# Designing a minibinder for a DUF4178 domain protein

The target is a DUF4178 domain-containing protein from Pseudomonadota, possibly a single domain of it. The site consists mostly of loops, with contributions from strand and helix, and mixes aromatic and charged side chains.

Target sequence: MTAQFPEKIIYQGEELAMCTEPLEDYFSKGGIRPCFRRSSTALWRRYIGSWEIVDDRLYLTGLEAWLEDGTKATTAMIFPAFPDKIFAQWYSGQLRIPQGELVEYIHMGYGSTYERDLLLEVRCGAVVETSVRHNDVLASDGDDGLPF

Starting binder, 93 residues: SVKWTKQQLKMLEKLIIFLSEKQDQLEAQGDKKGAAGMFKLTFDYAQAFDSGSNKTPEQVDAKALKLLEKYFPQFAEGFKELVEKLRAEAAAQ

Backbone model:
């Protein structure tokens, strides 16, 4: 339906957009999802997580969401013993952090492409590999519509 | 609180992977209750190192082994062997 708001991640001191939702993996593994209030069609998950990479480990550091009763949600509501930051040991997968200029807008999910993707491979919360995927599509070759 | 060394944290990562693989194994067997219990054990284990515990890594590992012996005995010896292997590797450096 609608393009989604990204998560936020601090990586090497810079706050970046992240098109990966590690907290969804927590809920899928049996973590209890709060009754989040619907706020936008651009936010089907009904929250925005804030994340940080510290010493090659992924942490949940914040949550922007409201409950159905109007209360502002906090990470302590999900992780009451760990109210500040939570090591995301449950998550294994690839974090996608778009970089550079927008190349193609797609009005669905995280379908839009940017010049590059910073990709962090995560295994049980630890970053084990970092790479950059180049998506540069310069229309420099020209399409003149002629066979020759 | 006591900060652990980079080497101790590397051992933590490998031990968390072991526990997470056992959770996946329980899920694949259809044992949802067991998988949920292993998830909780693994989560608590992982946070004990990261939260600035006043326990040594050895104490945290020993507690994890006792919980495995009690609730997941089929995995306890494998965990113990991995801890011993990683400690031996660290001592050889």
């Amino acid at each position: 339906m609608t393009a989604q708001f990204p998560e936020k991640i601090i990586y090497q001191g810079e706050e970046l957009a992240m098109c990966t939702e590690p907290l969804e993996d927590y809920f899928s593994k049996g973590g209890i999802r709060p009754c989040f209030r619907r706020s936008s069609t651009a936010l089907w998950r009904r929250y925005i997580g804030s994340w940080e990479i510290v010493d090659d480990r992924l942490y949940l550091t914040g949550l922007e969401a409201w409950l159905e009763d109007g209360t502002k949600a906090t990470t302590a509501m999900i992780f009451p013993a760990f109210p500040d930051k939570i090591f995301a040991q449950w998550y294994s997968g690839q974090l996608r952090i778009p970089q550079g200029e927008l190349v193609e807008y797609i009005h669905m999910g995280y379908g839009s492409t940017y010049e590059r993707d910073l990709l962090l491979e995560v295994r049980c919360g630890a970053v084990v590999e970092t790479s950059v995927r180049h998506n540069d599509v310069l229309a420099s070759d020209g399409d003149d519509g002629l066979p020759f | 609180s006591v900060k652990w060394t980079k080497q101790q944290l590397k051992m933590l990562e490998k031990l968390i992977i072991f526990l997470s693989e056992k959770q996946d194994q329980l899920e694949a067997q259809g044992d949802k209750k067991g998988a949920a219990g292993m998830f909780k054990l693994t989560f608590d284990y992982a946070q004990a190192f990261d939260s600035g515990s006043n326990k040594t890594p050895e104490q945290v590992d020993a507690k994890a082994l006792k919980l495995l012996e009690k609730y997941f005995p089929q995995f306890a010896e494998g965990f113990k062997e991995l801890v011993e292997k990683l400690r031996a590797e660290a001592a050889a450096q």

All structures and effects described here come from a computer model of the complex, and none is measured. Each candidate is made from, and compared with, the baseline: the best design so far.

## Contacts along binder helices 1 and 2

Is the alanine 46 to leucine candidate expected to bind the target worse?

Prediction: Yes, far worse. Ala46, on helix 2, rests against target Phe87 and Gln89. With leucine, the binder cannot be placed reliably, suggesting too little room for a larger side chain.

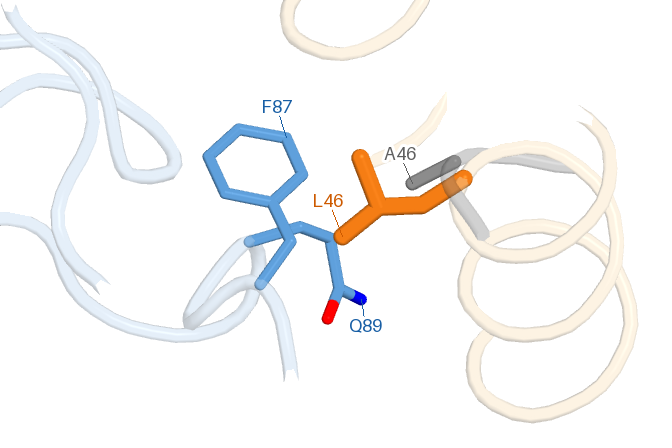
Alanine 46 to leucine, overlaid on the baseline pose, with the old side chain gray, the new one orange, and target Phe87 and Gln89 blue. Here and below, any dashes link polar atoms that lie close in one sampled model; a bond that most other predictions lack is treated as absent in the text.

How does isoleucine 17 to tyrosine affect the computed favorability of binding?

Prediction: It is essentially unaffected. Both side chains reach from helix 1 to target Arg123 and Cys124, and the ring finds no additional partner. Ile17 stays.

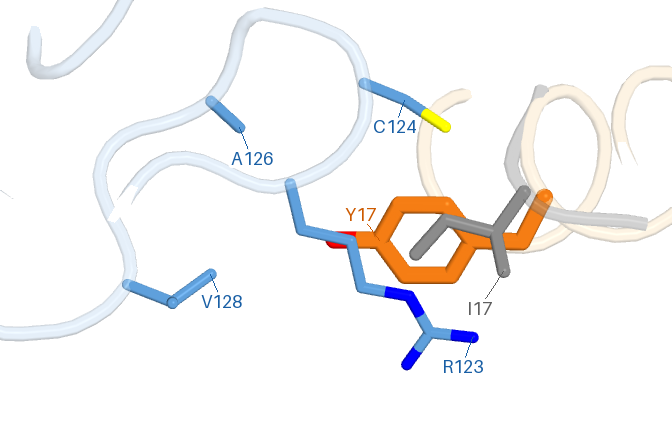
Isoleucine 17 to tyrosine, beside target Arg123 and Cys124.

Does phenylalanine 43 to lysine raise, lower or preserve modelled binding?

Prediction: It lowers it greatly. Phe43, on helix 2, nestles among target Phe79, Phe82, Ile86, Gln89 and Trp90. Lysine leaves the binding mode uncertain, probably because this largely hydrophobic pocket accommodates a charge poorly.

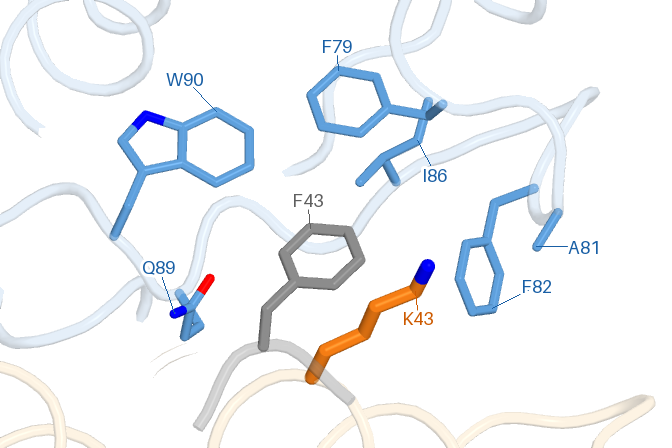
Phenylalanine 43 to lysine, overlaid on the baseline pose, among target Phe79, Phe82, Ile86 and Trp90.

Does glutamine 47 to asparagine make the predicted association less stable?

Prediction: Yes, less stable. Gln47, on helix 2, touches target Phe82 and hydrogen-bonds to the backbone of target Phe87. Asparagine yields no dependable arrangement; one carbon shorter, it may fail to reach that backbone.

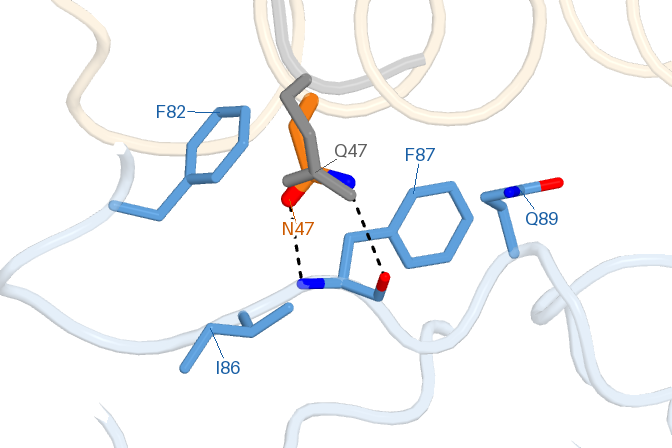
Glutamine 47 to asparagine, near target Phe82 and Phe87.

True or false: is leucine 9 to lysine expected to outperform the baseline?

Prediction: False, it falls far behind. Leu9, on helix 1, lies against target Arg57. With lysine, no convincing complex emerges, plausibly because the positive charges repel. The starting design remains the baseline.

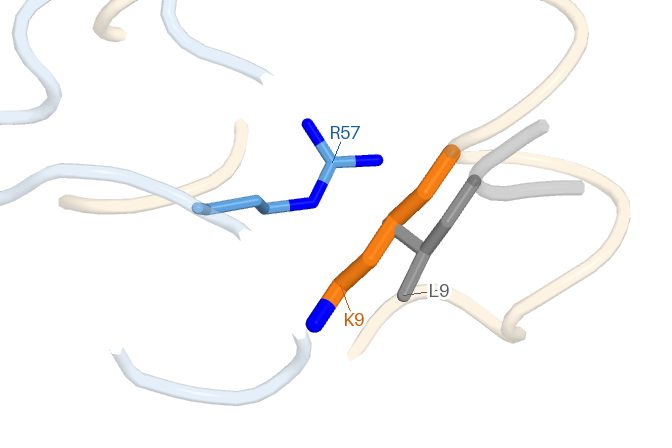
Leucine 9 to lysine, beside target Arg57.

## Helix 1 and the surface around target Arg57

Is a candidate combining glutamate 13 to aspartate and glutamine 23 to arginine predicted to bind worse?

Prediction: No, far better. On helix 1, Glu13 only grazes target Arg57 and Ala126, whereas the shorter Asp13 forms a salt bridge with Arg57. Arg23 settles against target Lys29, which Gln23 hardly reaches, and binder Leu9 gains a backbone hydrogen bond to Arg57. The salt bridge is a plausible cause, but neither edit is tested alone. Both enter the baseline.

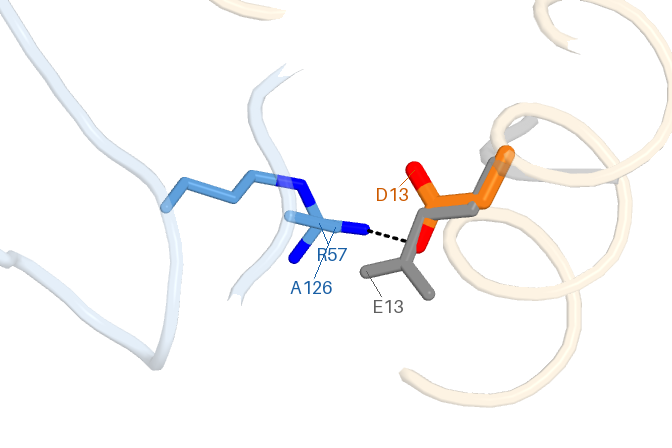
Glutamate 13 to aspartate, near target Arg57 and Ala126.

How is the computed favorability of binding affected by leucine 12 to glutamine?

Prediction: It goes up. Leu12, on helix 1, has no lasting target contact, while the glutamine amide hydrogen-bonds to target Arg57. Binder Asp13 also gains contact with target Ala126. These gains apparently outweigh contacts lost by binder Ile16, Phe39 and Phe49. Gln12 is carried forward.

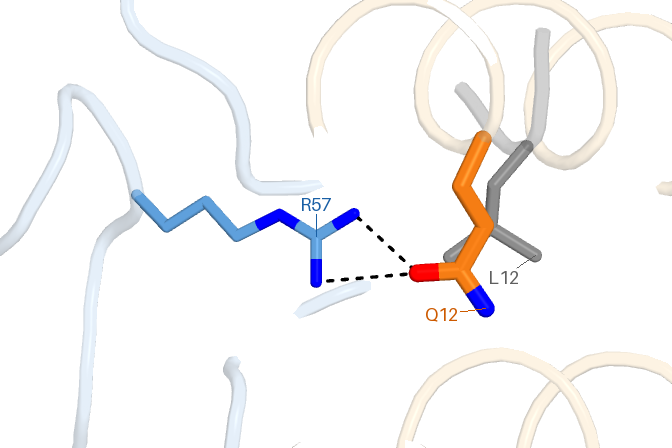
Leucine 12 to glutamine, beside target Arg57.

Do leucine 9 to glutamate and glutamate 21 to lysine together raise, lower or preserve predicted binding?

Prediction: They lower it. Leu9 now touches target Asp55 and Arg57. Glu9 forms a salt bridge with the arginine but brings its negative charge close to the aspartate. Farther along helix 1, Lys21 loses the salt bridge that Glu21 makes with target Arg123. Either change could be responsible, and neither is kept.

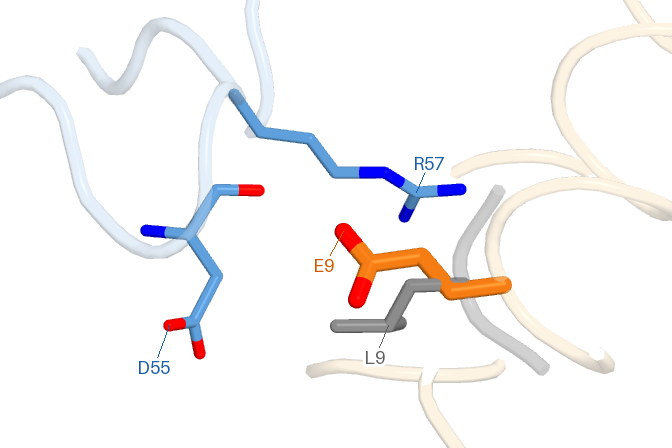
Leucine 9 to glutamate, near target Asp55 and Arg57.

## The target's aromatic loops and their surroundings

Do leucine 9 to histidine and phenylalanine 43 to asparagine make the modelled association less stable?

Prediction: No, stability is about the same. His9 keeps the contact with target Asp55 and the backbone hydrogen bond to Arg57. Asn43 gives up most of the pocket, but still touches target Phe82 and hydrogen-bonds to the Phe87 backbone. The binder shifts, and new contacts, including a hydrogen bond from its Arg23 to target Gln89, may compensate. The baseline stands.

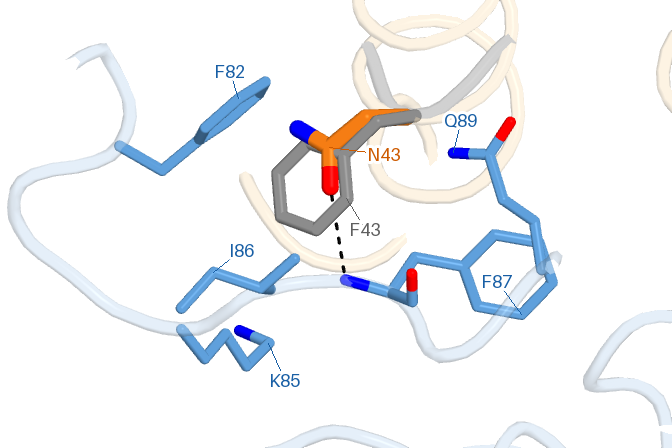
Phenylalanine 43 to asparagine, with the old binder overlaid on the new pose, near target Phe82 and Phe87.

True or false: is alanine 46 to valine predicted to beat the baseline?

Prediction: False, it does far worse. Valine keeps alanine's contacts with target Phe87 and Gln89 and adds Phe82. However, binder Gln47 loses its hydrogen bond to Phe87, and binder Phe43 loses target Ile86. As with leucine, extra bulk seems to disturb a close fit, so Ala46 stays.

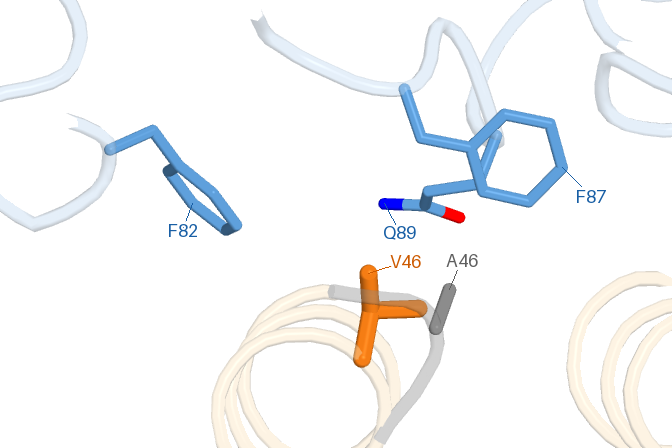
Alanine 46 to valine, among target Phe82, Phe87 and Gln89.

Is the phenylalanine 43 to tryptophan candidate expected to bind worse?

Prediction: Yes, worse. Tryptophan retains the pocket's hydrophobic partners but loses target Gln89, and binder Gln47 no longer leans on target Phe87. The larger ring probably fits less well, despite a new salt bridge between binder Lys6 and target Asp55. The edit is dropped.

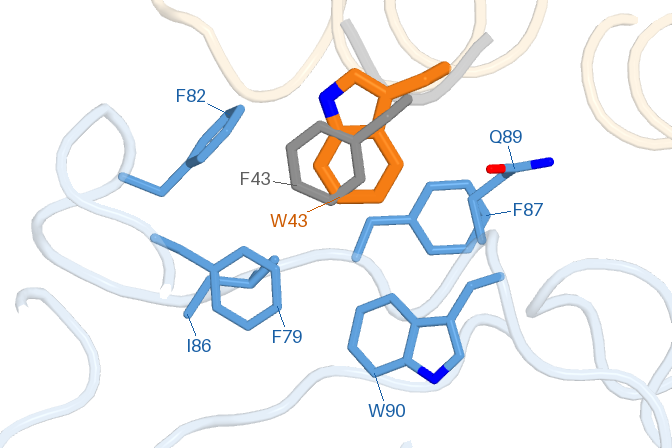
Phenylalanine 43 to tryptophan, among target Phe79, Phe82, Ile86 and Trp90.

How do isoleucine 16 to leucine and phenylalanine 43 to isoleucine affect the computed favorability of binding?

Prediction: It goes down sharply. Either residue at helix 1 position 16 touches target Phe87, but Ile43 loses the pocket contacts and merely brushes target Tyr26 and Gln89. Binder Asp50 also loses target Tyr59. An underfilled pocket is a likely explanation, although the edits are not separated. Neither is kept.

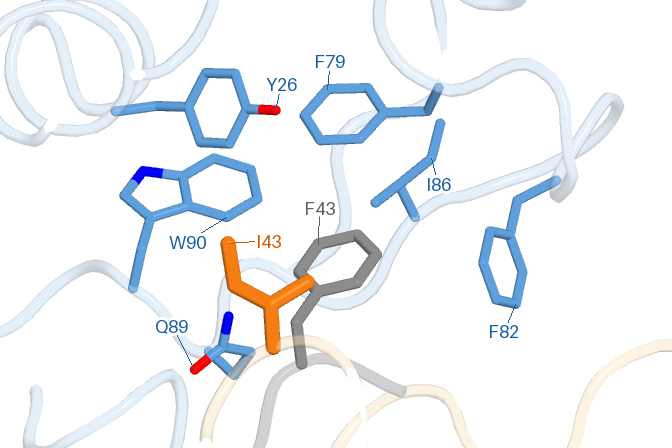
Phenylalanine 43 to isoleucine, with target Tyr26, Phe82, Gln89 and Trp90.

Does glutamate 21 to glutamine raise, lower or preserve modelled binding?

Prediction: It preserves it. The neutral amide loses the salt bridge to target Arg123 and finds no regular partner, suggesting that this bridge contributes little. Glu21 stays.

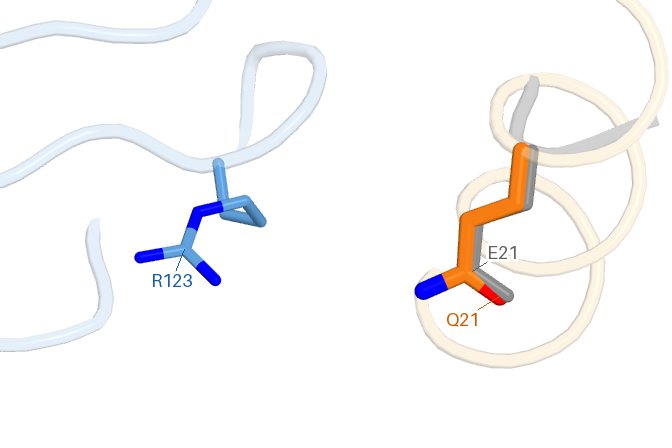
Glutamate 21 to glutamine, near target Arg123.

Do phenylalanine 43 to glutamine and aspartate 50 to glycine make the predicted association less stable?

Prediction: Yes, less stable. Gln43 only skims target Tyr26, Phe79 and Gln89 instead of filling the pocket. In the loop after helix 2, Gly50 lacks the side chain with which Asp50 touches and hydrogen-bonds to target Tyr59. Both losses may matter, and the baseline is unchanged.

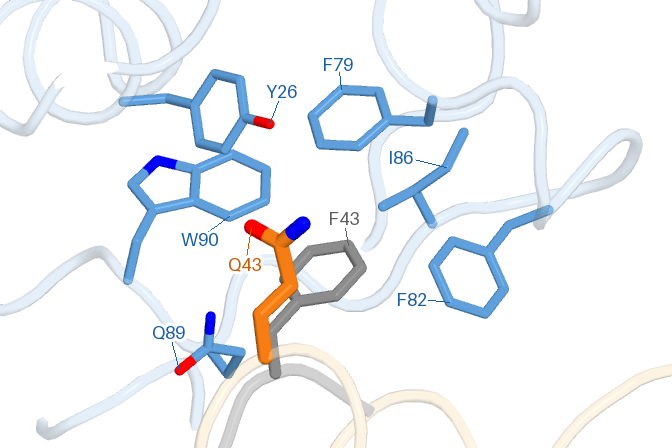
Phenylalanine 43 to glutamine, with target Tyr26, Phe79 and Gln89.

## The binder's loop and the edges of the interface

True or false: is phenylalanine 49 to proline expected to outperform the baseline?

Prediction: True, it does better. In the loop, Phe49 makes glancing contact with target Arg57 and Tyr59, and Pro49 only with Arg57. Neighboring binder Asp50 gains contact with target Lys85, so proline may help indirectly by restricting the loop's shape. Pro49 joins the baseline.

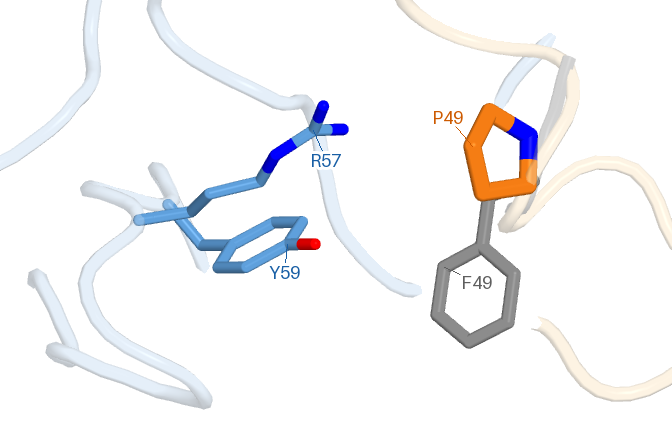
Phenylalanine 49 to proline, near target Arg57 and Tyr59.

Is the asparagine 54 to aspartate candidate predicted to bind worse?

Prediction: No, about equally. Neither residue at this loop position engages the target consistently, so the added charge has no evident partner there. Asn54 stays.

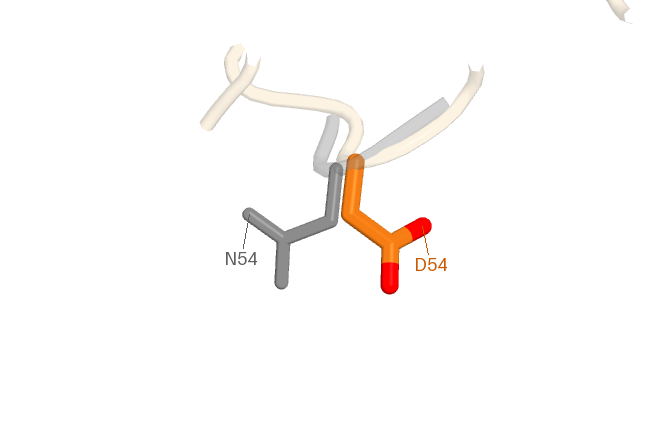
Asparagine 54 to aspartate, with no target residue close enough to draw.

How do lysine 55 to leucine and lysine 63 to alanine affect the computed favorability of binding?

Prediction: It is about the same. Positions 55, in the loop, and 63, on helix 3, lack persistent target contacts before and after. Both lysines stay.

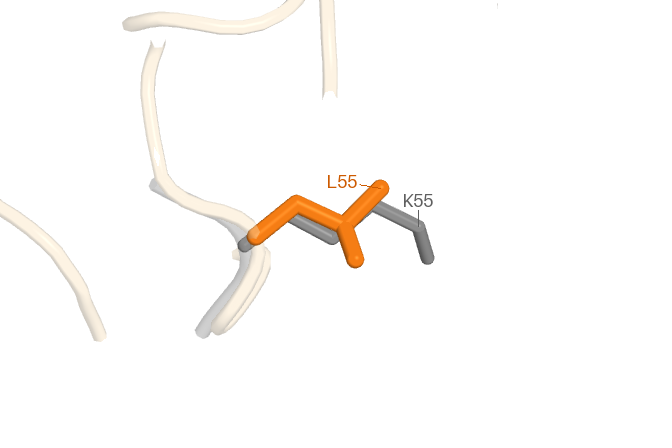
Lysine 55 to leucine, with no target residue near enough to show.

Does glutamate 21 to asparagine raise, lower or preserve predicted binding?

Prediction: It preserves it. A hydrogen bond to target Arg123 replaces the salt bridge, again suggesting that the charge is dispensable. The edit is not adopted.

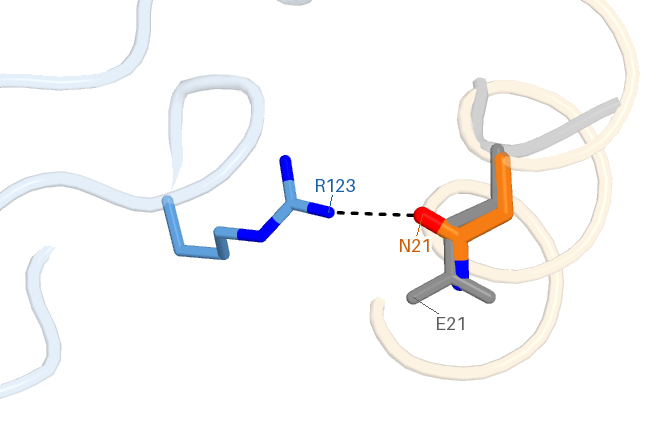
Glutamate 21 to asparagine, beside target Arg123.

## The interface as a whole

The best design carries glutamate 13 to aspartate, glutamine 23 to arginine, leucine 12 to glutamine and phenylalanine 49 to proline. It is predicted to bind far better than the start, with a confidently modelled interface.

Final sequence: SVKWTKQQLKMQDKLIIFLSEKRDQLEAQGDKKGAAGMFKLTFDYAQAPDSGSNKTPEQVDAKALKLLEKYFPQFAEGFKELVEKLRAEAAAQ

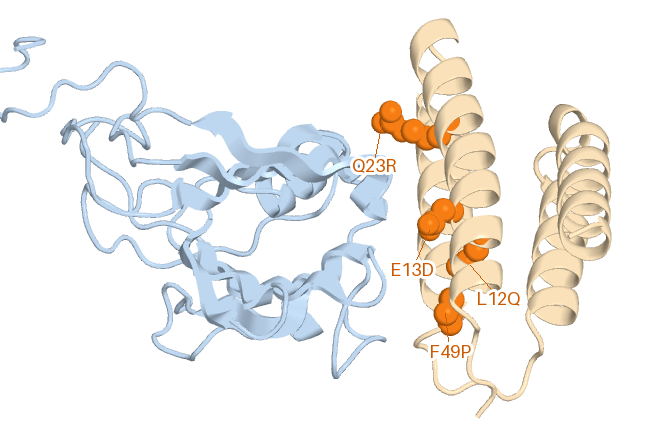
The final complex, with the target pale blue, the binder pale orange and side chains that differ from the start as orange spheres.

On binder helix 1, the predictions favor surrounding target Arg57 with an uncharged residue at 9, a hydrogen-bonding amide at 12 and a short acid at 13, the last tested only alongside Arg23. On helix 2, they favor phenylalanine at 43 for the aromatic pocket, a small alanine at 46, and glutamine at 47 to reach the target backbone. Asparagine at 43 keeps pace only in a shifted complex that also carries His9. In the loop, they favor proline at 49 beside Asp50, which hydrogen-bonds to target Tyr59 and forms a salt bridge with target Lys85.

Binder positions 17, 21, 54, 55 and 63 tolerate the edits tried. The predictions argue against charge at 9, extra bulk at 46, a shorter side chain at 47, and lysine or an oversized ring at 43.